Designing a minibinder against a bacterial HEAT repeat domain-containing protein

A surface that mixes greasy and charged side chains poses a double problem. A binder must cover the nonpolar parts closely enough to exclude water, while giving a partner to any polar group it buries. The target here, a bacterial HEAT repeat domain-containing protein, offered such a surface, built from helices and a loop. The binder was a 73-residue minibinder with two helices.

Target sequence: MAARLDWQRLCAVLEDLARRDWLHVDAMVAAYRAVVATVHPALLEERLERSSDPRLRRLALEALKRAVRPKEGWSTELRAKLTAYRSDPSPLVAGAAAYVFLPEG

Starting binder: SLEEAIKTLLLKMKVVRAYIKAQKAILRRKQRLAREPGEDLKEEIKTLKESIKEKEDFLEENRAIEEAANAAQ

Predicted starting complex, target first:
Amino acid sequence: MAARLDWQRLCAVLEDLARRDWLHVDAMVAAYRAVVATVHPALLEERLERSSDPRLRRLALEALKRAVRPKEGWSTELRAKLTAYRSDPSPLVAGAAAYVFLPEG
Amino acid sequence: SLEEAIKTLLLKMKVVRAYIKAQKAILRRKQRLAREPGEDLKEEIKTLKESIKEKEDFLEENRAIEEAANAAQ
Repeated sequence: MAARLDWQRLCAVLEDLARRDWLHVDAMVAAYRAVVATVHPALLEERLERSSDPRLRRLALEALKRAVRPKEGWSTELRAKLTAYRSDPSPLVAGAAAYVFLPEG
Repeated sequence: SLEEAIKTLLLKMKVVRAYIKAQKAILRRKQRLAREPGEDLKEEIKTLKESIKEKEDFLEENRAIEEAANAAQ
């Protein structure tokens, strides 16, 4: 019964909510839950990381965390992406990225 | 396609409903706090109600499409 969300449809929804300025703090909680449920988080991350809206980039960071597979951990590519998020001009994004733990960091 | 647009709308409505639910929980808490001496939450409550109303209007604007899509299942 747990339906998984199509990442392309979710991306379109999130982009529309951002355009409407409906991604305030409370909406972000619902958006985080949707990102957790998406089927292909790496593809969602890749689409949202380039957004001009820092709230969408913050959701891309959440998708990045979901794309880390337990067996493989943080690959060189994923670490490079996290480093870029930590340097994001938005405190919303950089602040959140600073608290993402790297086991061998 | 029309089918993909409808599926996108339905997902959007689901996310918006979750957002409204969270906003209403916050509204109820603020209304309770507003009864305490020294609290002045009048503008925050007004802004929150307006925000909820905007999203409820969005849902109402699309209710017929949602009902038709669900009936076609």

All structures and outcomes were computed rather than measured, with each effect judged by comparing predicted interfaces. Every variant was made from the baseline, the best design up to that point, and compared with it. Mutations always refer to the binder.

1. The first variant combined K12N and V16F in helix 1 with E54G in helix 2. The starting binder had no dependable docked position, so the old residues had no assignable contacts. Predicted binding was reduced. The variant also lacked a reliable position, leaving the cause unknown.

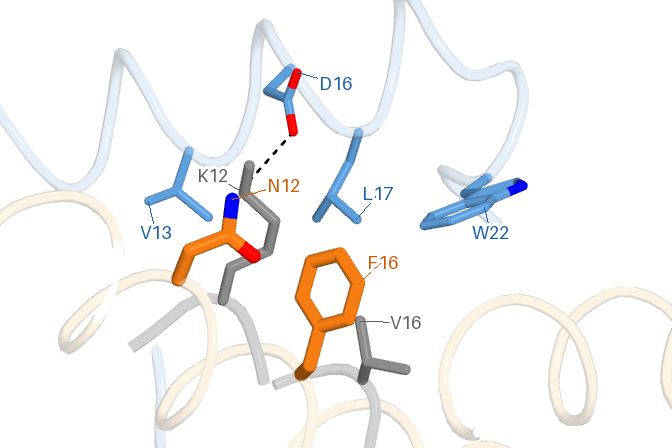
K12N and V16F near target Val13, Asp16, Leu17 and Trp22, with old side chains in gray, new ones in orange and target residues in blue. Here and below, any dashes link polar atoms that lie close in one sampled model; the text counts only contacts that most of the models share.

2. E4R, K12I and I26L reversed a charge, removed another and reshaped a nonpolar side chain, all in helix 1 of the undocked starting binder. The combination was predicted to be deleterious. No trustworthy interface emerged to explain why.

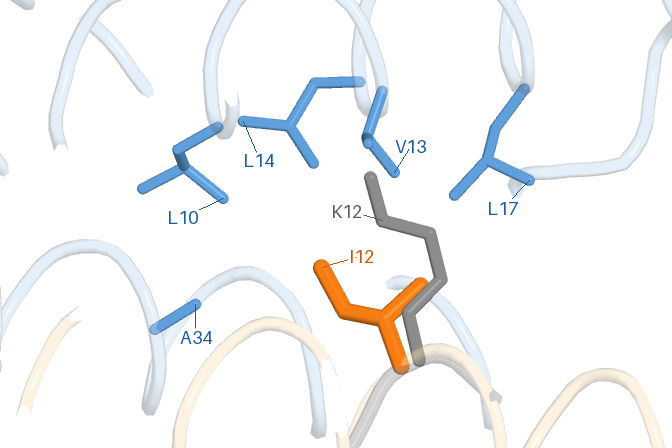
K12I near target Leu10, Val13, Leu14 and Leu17, with the old binder laid onto the new pose.

3. Y19R exchanged an aromatic ring in helix 1, with no established partner, for a flexible cation. This was a poorer predicted binder, and its placement remained uncertain.

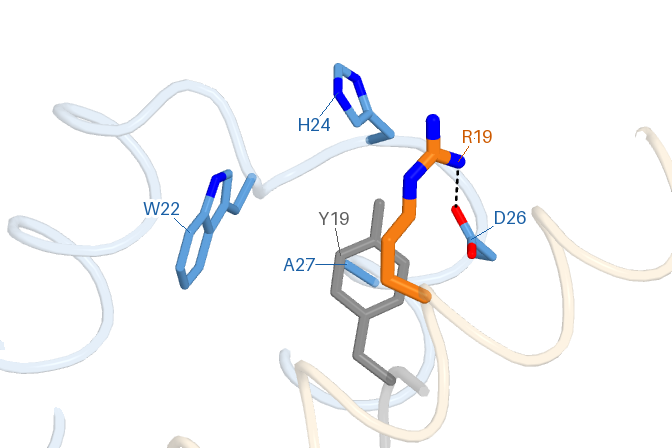
Y19R near target Trp22, His24, Asp26 and Ala27.

4. Y19W enlarged the same ring, while K55R kept a positive charge in helix 2. Neither original residue had known contacts. Predicted binding was weaker, again without a credible complex to interpret.

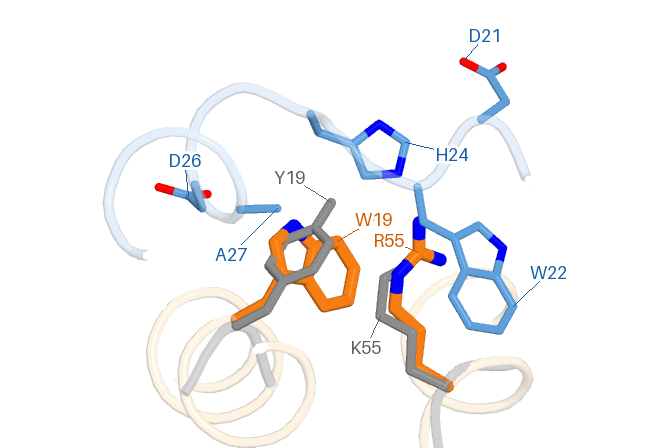
Y19W and K55R near target Asp21, Trp22, His24 and Asp26.

5. Y19R was paired with F58V, which shortened a nonpolar side chain in helix 2. The partners of both original rings were undefined. Predicted binding was reduced, and the binder still did not settle on the target.

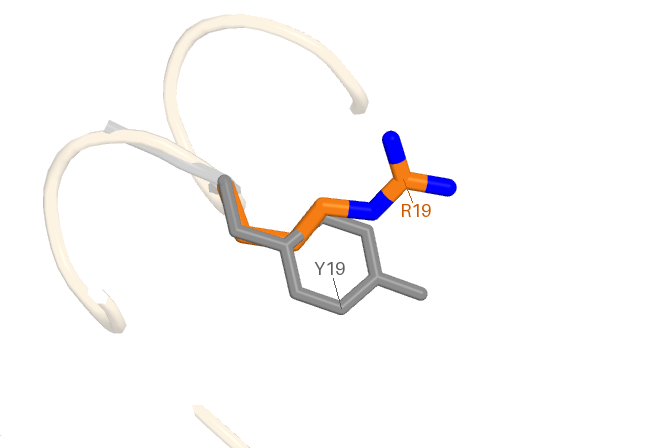
Y19R, with the old binder laid onto the new pose and no target residue close enough to draw.

6. A18M and Y19W added bulk to helix 1, and F58E put an acid on helix 2, all at positions without assigned contacts. The set was predicted to be deleterious. Docking stayed unresolved, and the starting binder remained the baseline.

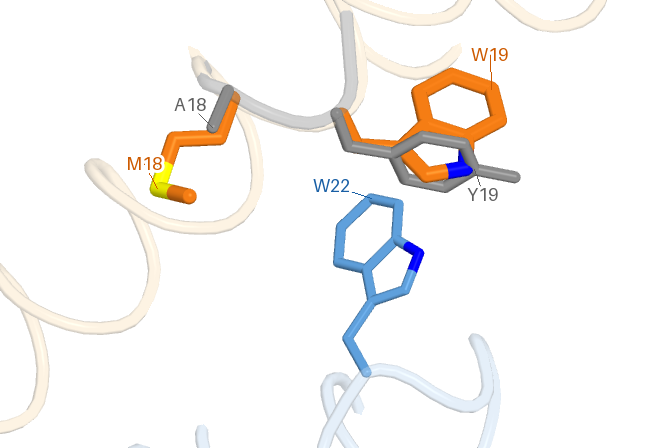
Y19W and A18M with target Trp22, the old binder laid onto the new pose.

7. F58Q alone replaced that helix 2 ring, still without a known partner, with a neutral amide. Predicted binding was improved, and this variant became the baseline. The binder now docked convincingly, with helix 1 lying along the target. Gln58 only grazed target Arg20 and Trp22, so its own contacts did not explain the gain.

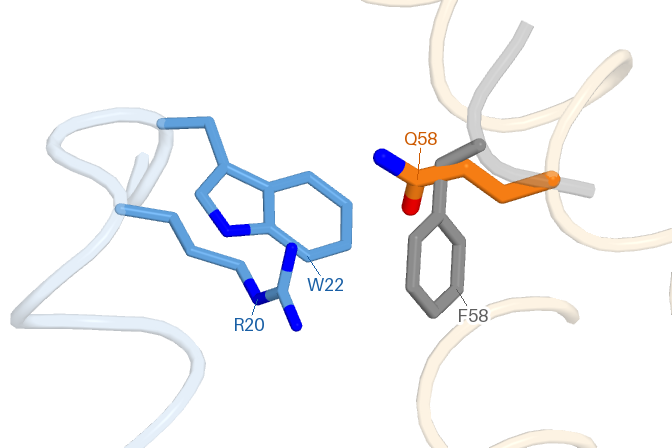
F58Q near target Arg20 and Trp22.

8. K12F, V15W and Q23Y put aromatic rings along helix 1. Binder Lys12 had rested on target Val13 and formed a salt bridge with Asp16, close to the like charge of Arg20. Binder Val15 had packed against target Val13 and Val35, and Gln23 had brushed His24 and Ala27. Predicted binding was much weaker, and the defined pose disappeared. Crowding or the lost salt bridge could have been responsible.

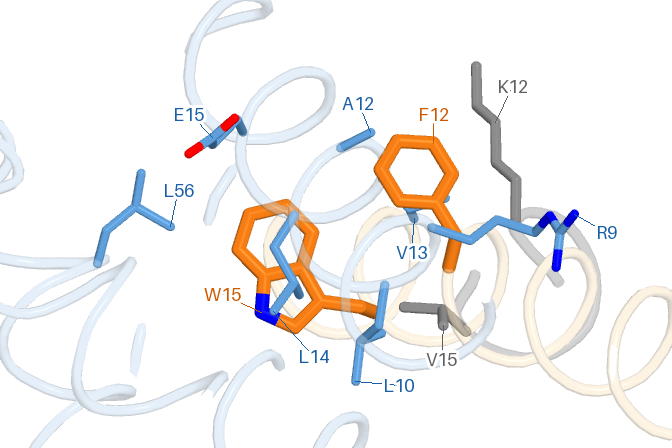
K12F and V15W near target Leu10, Val13 and Leu14, with the variant laid onto the earlier design's pose.

9. K12N by itself substituted a short amide for the lysine that touched target Val13 and paired with Asp16. It was predicted to be strongly deleterious. No reliable pose remained, suggesting that this particular baseline depended on the lysine's charge or reach.

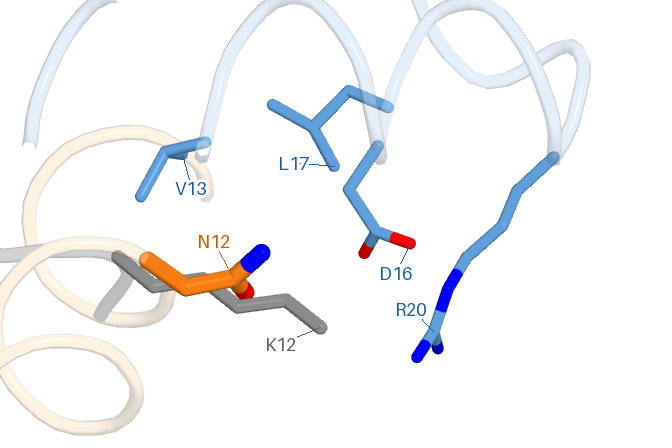
K12N near target Val13, Asp16, Leu17 and Arg20.

10. K12N, removing the same salt bridge, was combined with P37A in the binder's loop, where the proline had no consistent target contact. The result was a far poorer predicted binder with no secure placement. The loop mutation evidently did not compensate for losing the lysine.

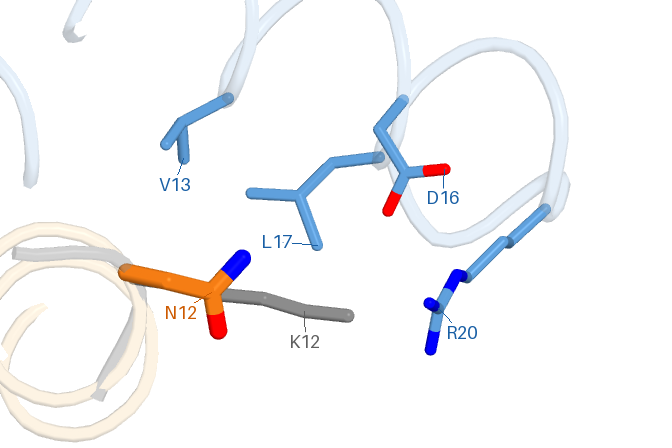
K12N beside target Val13, Asp16, Leu17 and Arg20.

11. E4A and A18S altered two separate parts of helix 1. Binder Glu4 had formed a salt bridge with target Arg9, and binder Ala18 had sat against target Ala31. Predicted binding was sharply reduced, and docking became uncertain. Losing an ion pair and placing a hydroxyl against a methyl group were both plausible costs.

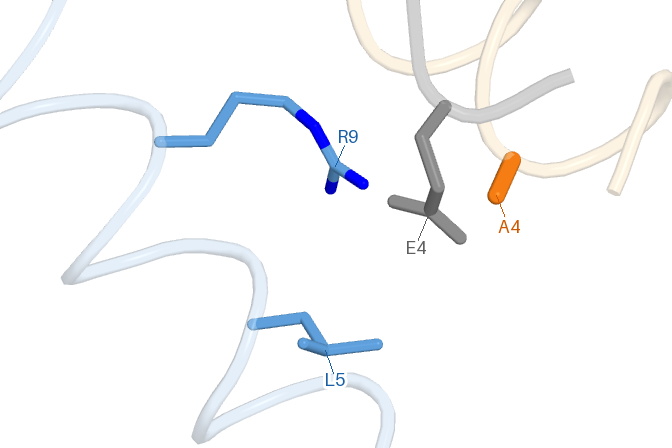
E4A near target Leu5 and Arg9, with the variant laid onto the earlier design's pose.

12. Y19I and I20V shrank neighboring side chains in helix 1. Binder Tyr19 had hydrogen-bonded to the backbone of target Trp22 and His24, and packed against them, Ala27 and Met28. Binder Ile20 had no lasting contact. The pair was predicted to be beneficial and was carried forward. Ile19 only skimmed target Leu17 and the loop from Trp22 to His24, while Val20 stayed clear. Elsewhere, binder Lys14 left target Val35, but Ile26 met target Asp26, Ser51 hydrogen-bonded to His24, and Glu54 packed on Trp22. Removing the ring may have given helix 2 access to the loop, although neither mutation was tested alone.

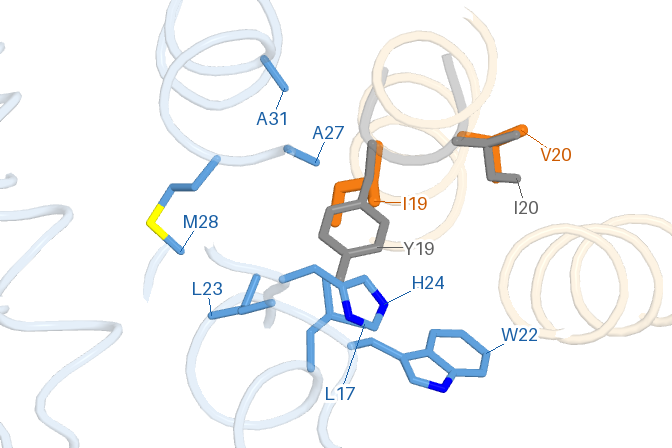
Y19I and I20V near target Leu17, Trp22, Leu23, His24 and Ala27.

13. A5E and K7A in helix 1 accompanied Q58F in helix 2. Binder Ala5 had no regular partner, and Lys7 had lain against target Arg9 despite their like charges. Gln58 had by now hydrogen-bonded to target Arg20 and packed on Trp22. Predicted binding was far weaker. With no dependable pose left, the loss could not be traced to one mutation.

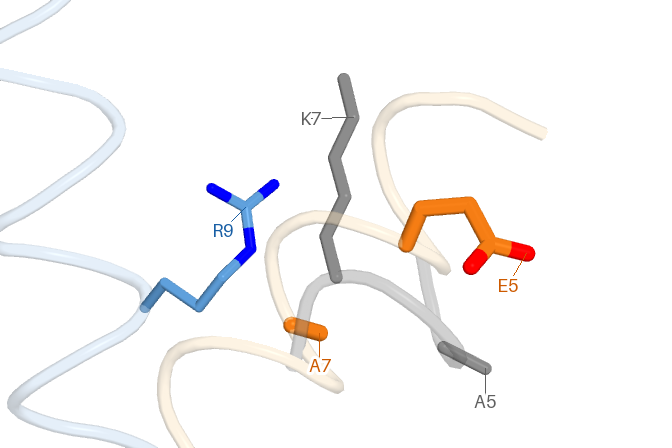
A5E and K7A with target Arg9, the variant laid onto the earlier design's pose.

14. L11T shortened a helix 1 leucine that had nestled against target Arg9, Leu10 and Val13, while Q58M removed the amide bonded to Arg20. This was a much poorer predicted binder, and it lost its defined position. The smaller, more polar threonine may have covered the nonpolar patch badly, though Met58 could also have contributed.

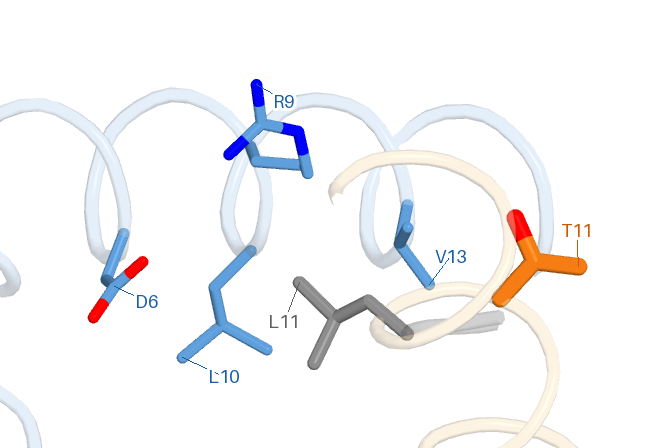
L11T near target Asp6, Arg9, Leu10 and Val13, with the variant laid onto the earlier design's pose.

15. K12N, Q58F and R63K came together. Binder Lys12 had packed on target Val13 and Leu17 and paired with Asp16, still near Arg20. Gln58 had engaged target Arg20 and Trp22, and Arg63 in helix 2 had no steady partner. Predicted binding was greatly improved, making this the new baseline. Asn12 touched target Val13 and hydrogen-bonded to Asp16, Phe58 packed against Arg20 and Trp22, and Lys63 remained unengaged. A neutral amide could satisfy the aspartate without repelling the arginine, and a phenyl ring suited the flat faces of arginine and tryptophan. However, Asn12 and Phe58 had both appeared in poorer predicted binders, so any benefit seemed to depend on each other or on other changes, such as Ile19.

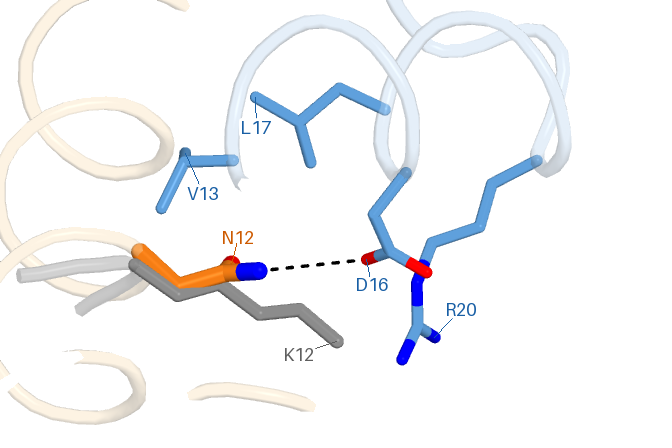
K12N alongside target Val13, Asp16, Leu17 and Arg20.

16. I19W and A22E enlarged two helix 1 residues, which had packed against target Ala31 and Ala27, respectively. The pair was predicted to be highly deleterious. The complex was no longer well defined, perhaps because this close approach left little room for an indole or a carboxylate.

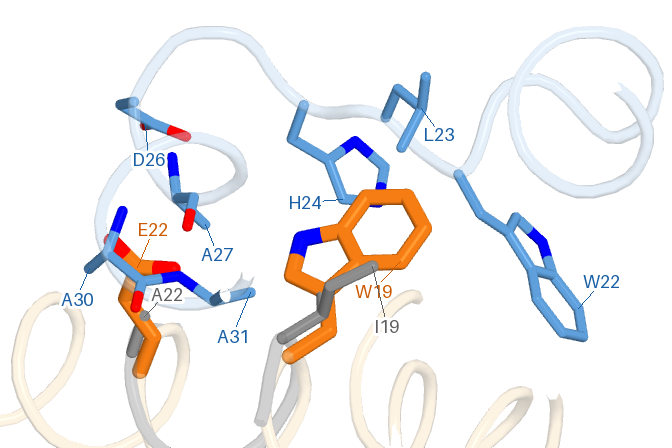
I19W and A22E near target Trp22, His24, Ala27 and Ala31, with the variant laid onto the earlier design's pose.

17. T8D and A18I changed the helix 1 residues resting on target Arg9 and Ala31, respectively. Predicted binding was greatly reduced. Yet Asp8 formed a salt bridge with target Arg9, and Ile18 shifted its packing to Ala34 and Val35. Binder Glu4 also gained a backbone hydrogen bond with target Arg9, and Ile26 reached Ala27. These attractive-looking contacts did not account for the loss.

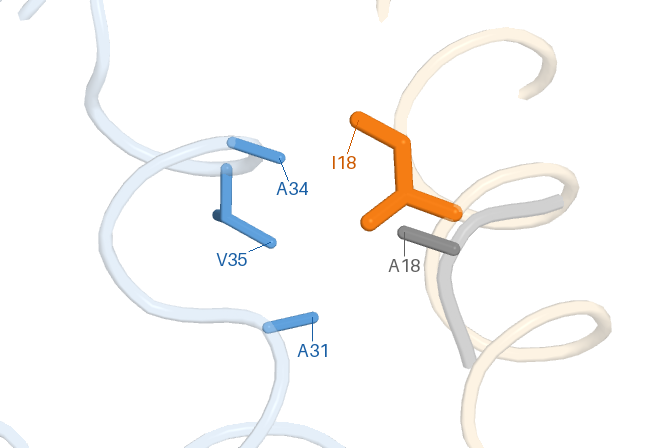
A18I near target Ala31, Ala34 and Val35.

18. Q23N removed one methylene from a helix 1 glutamine that had packed against target His24 and hydrogen-bonded to it. Predicted binding was much weaker. Asn23 made no persistent contact, and binder Ser51 and Lys55 also lost their hydrogen bonds to His24. The longer amide had probably held the histidine where helix 2 could reach it.

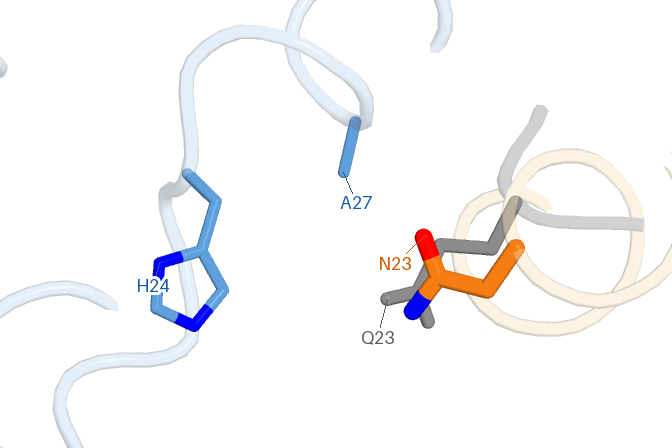
Q23N near target His24 and Ala27.

19. I19W alone replaced the isoleucine lying against target Ala31. The variant was a far poorer predicted binder, without a reliable pose. Tryptophan was therefore enough to disrupt the modelled interface, probably through its bulk, and the separate effect of A22E remained unknown.

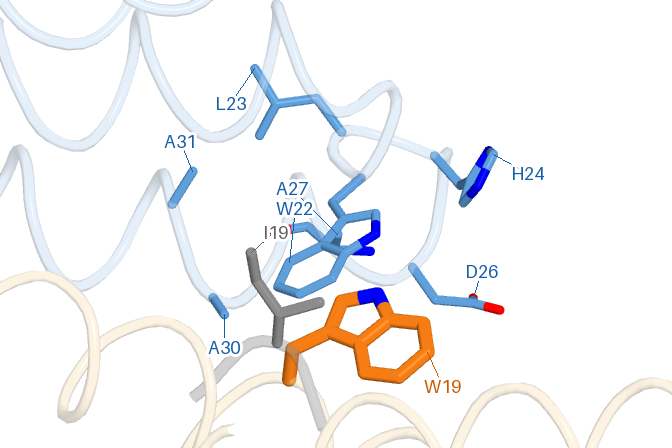
I19W near target Trp22, Leu23, His24, Ala27 and Ala31.

The best design was variant 15, a far better predicted binder than the start, with a confidently modelled interface. It carried K12N, Y19I, I20V and R63K, while position 58 had returned to phenylalanine.

Final binder: SLEEAIKTLLLNMKVVRAIVKAQKAILRRKQRLAREPGEDLKEEIKTLKESIKEKEDFLEENKAIEEAANAAQ

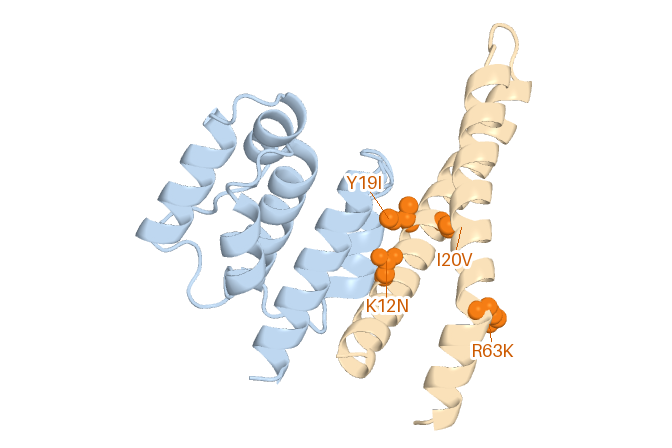
The whole final complex, with the target in pale blue, the binder in pale orange and side chains that differ from the start as orange spheres.

Overall, the predictions favored a first helix with compact nonpolar side chains along the target's helices. Binder Leu11, Val15 and Val16 together covered target Leu10, Val13, Leu17 and Val35, while Ala18, Ile19 and Ala22 fitted against Ala31 and Ala27. Around these, binder Glu4 supplied an acid for target Arg9, and position 12 supplied a polar partner for Asp16. Asparagine served there only in the later background, with Ile19 and Phe58 present.

At the target's loop, the predictions favored the full reach of Gln23 toward His24, joined by hydrogen bonds from Ser51 and Lys55. Binder Glu54, Lys55 and Phe58 gathered around target Trp22, with the phenyl ring also covering Arg20. The clearest things to avoid were tryptophan at position 19 and a shorter amide at position 23. Added bulk at positions 15, 18 and 22, and the loss of Glu4 or Leu11, also looked unfavorable, though these were tested only in combination.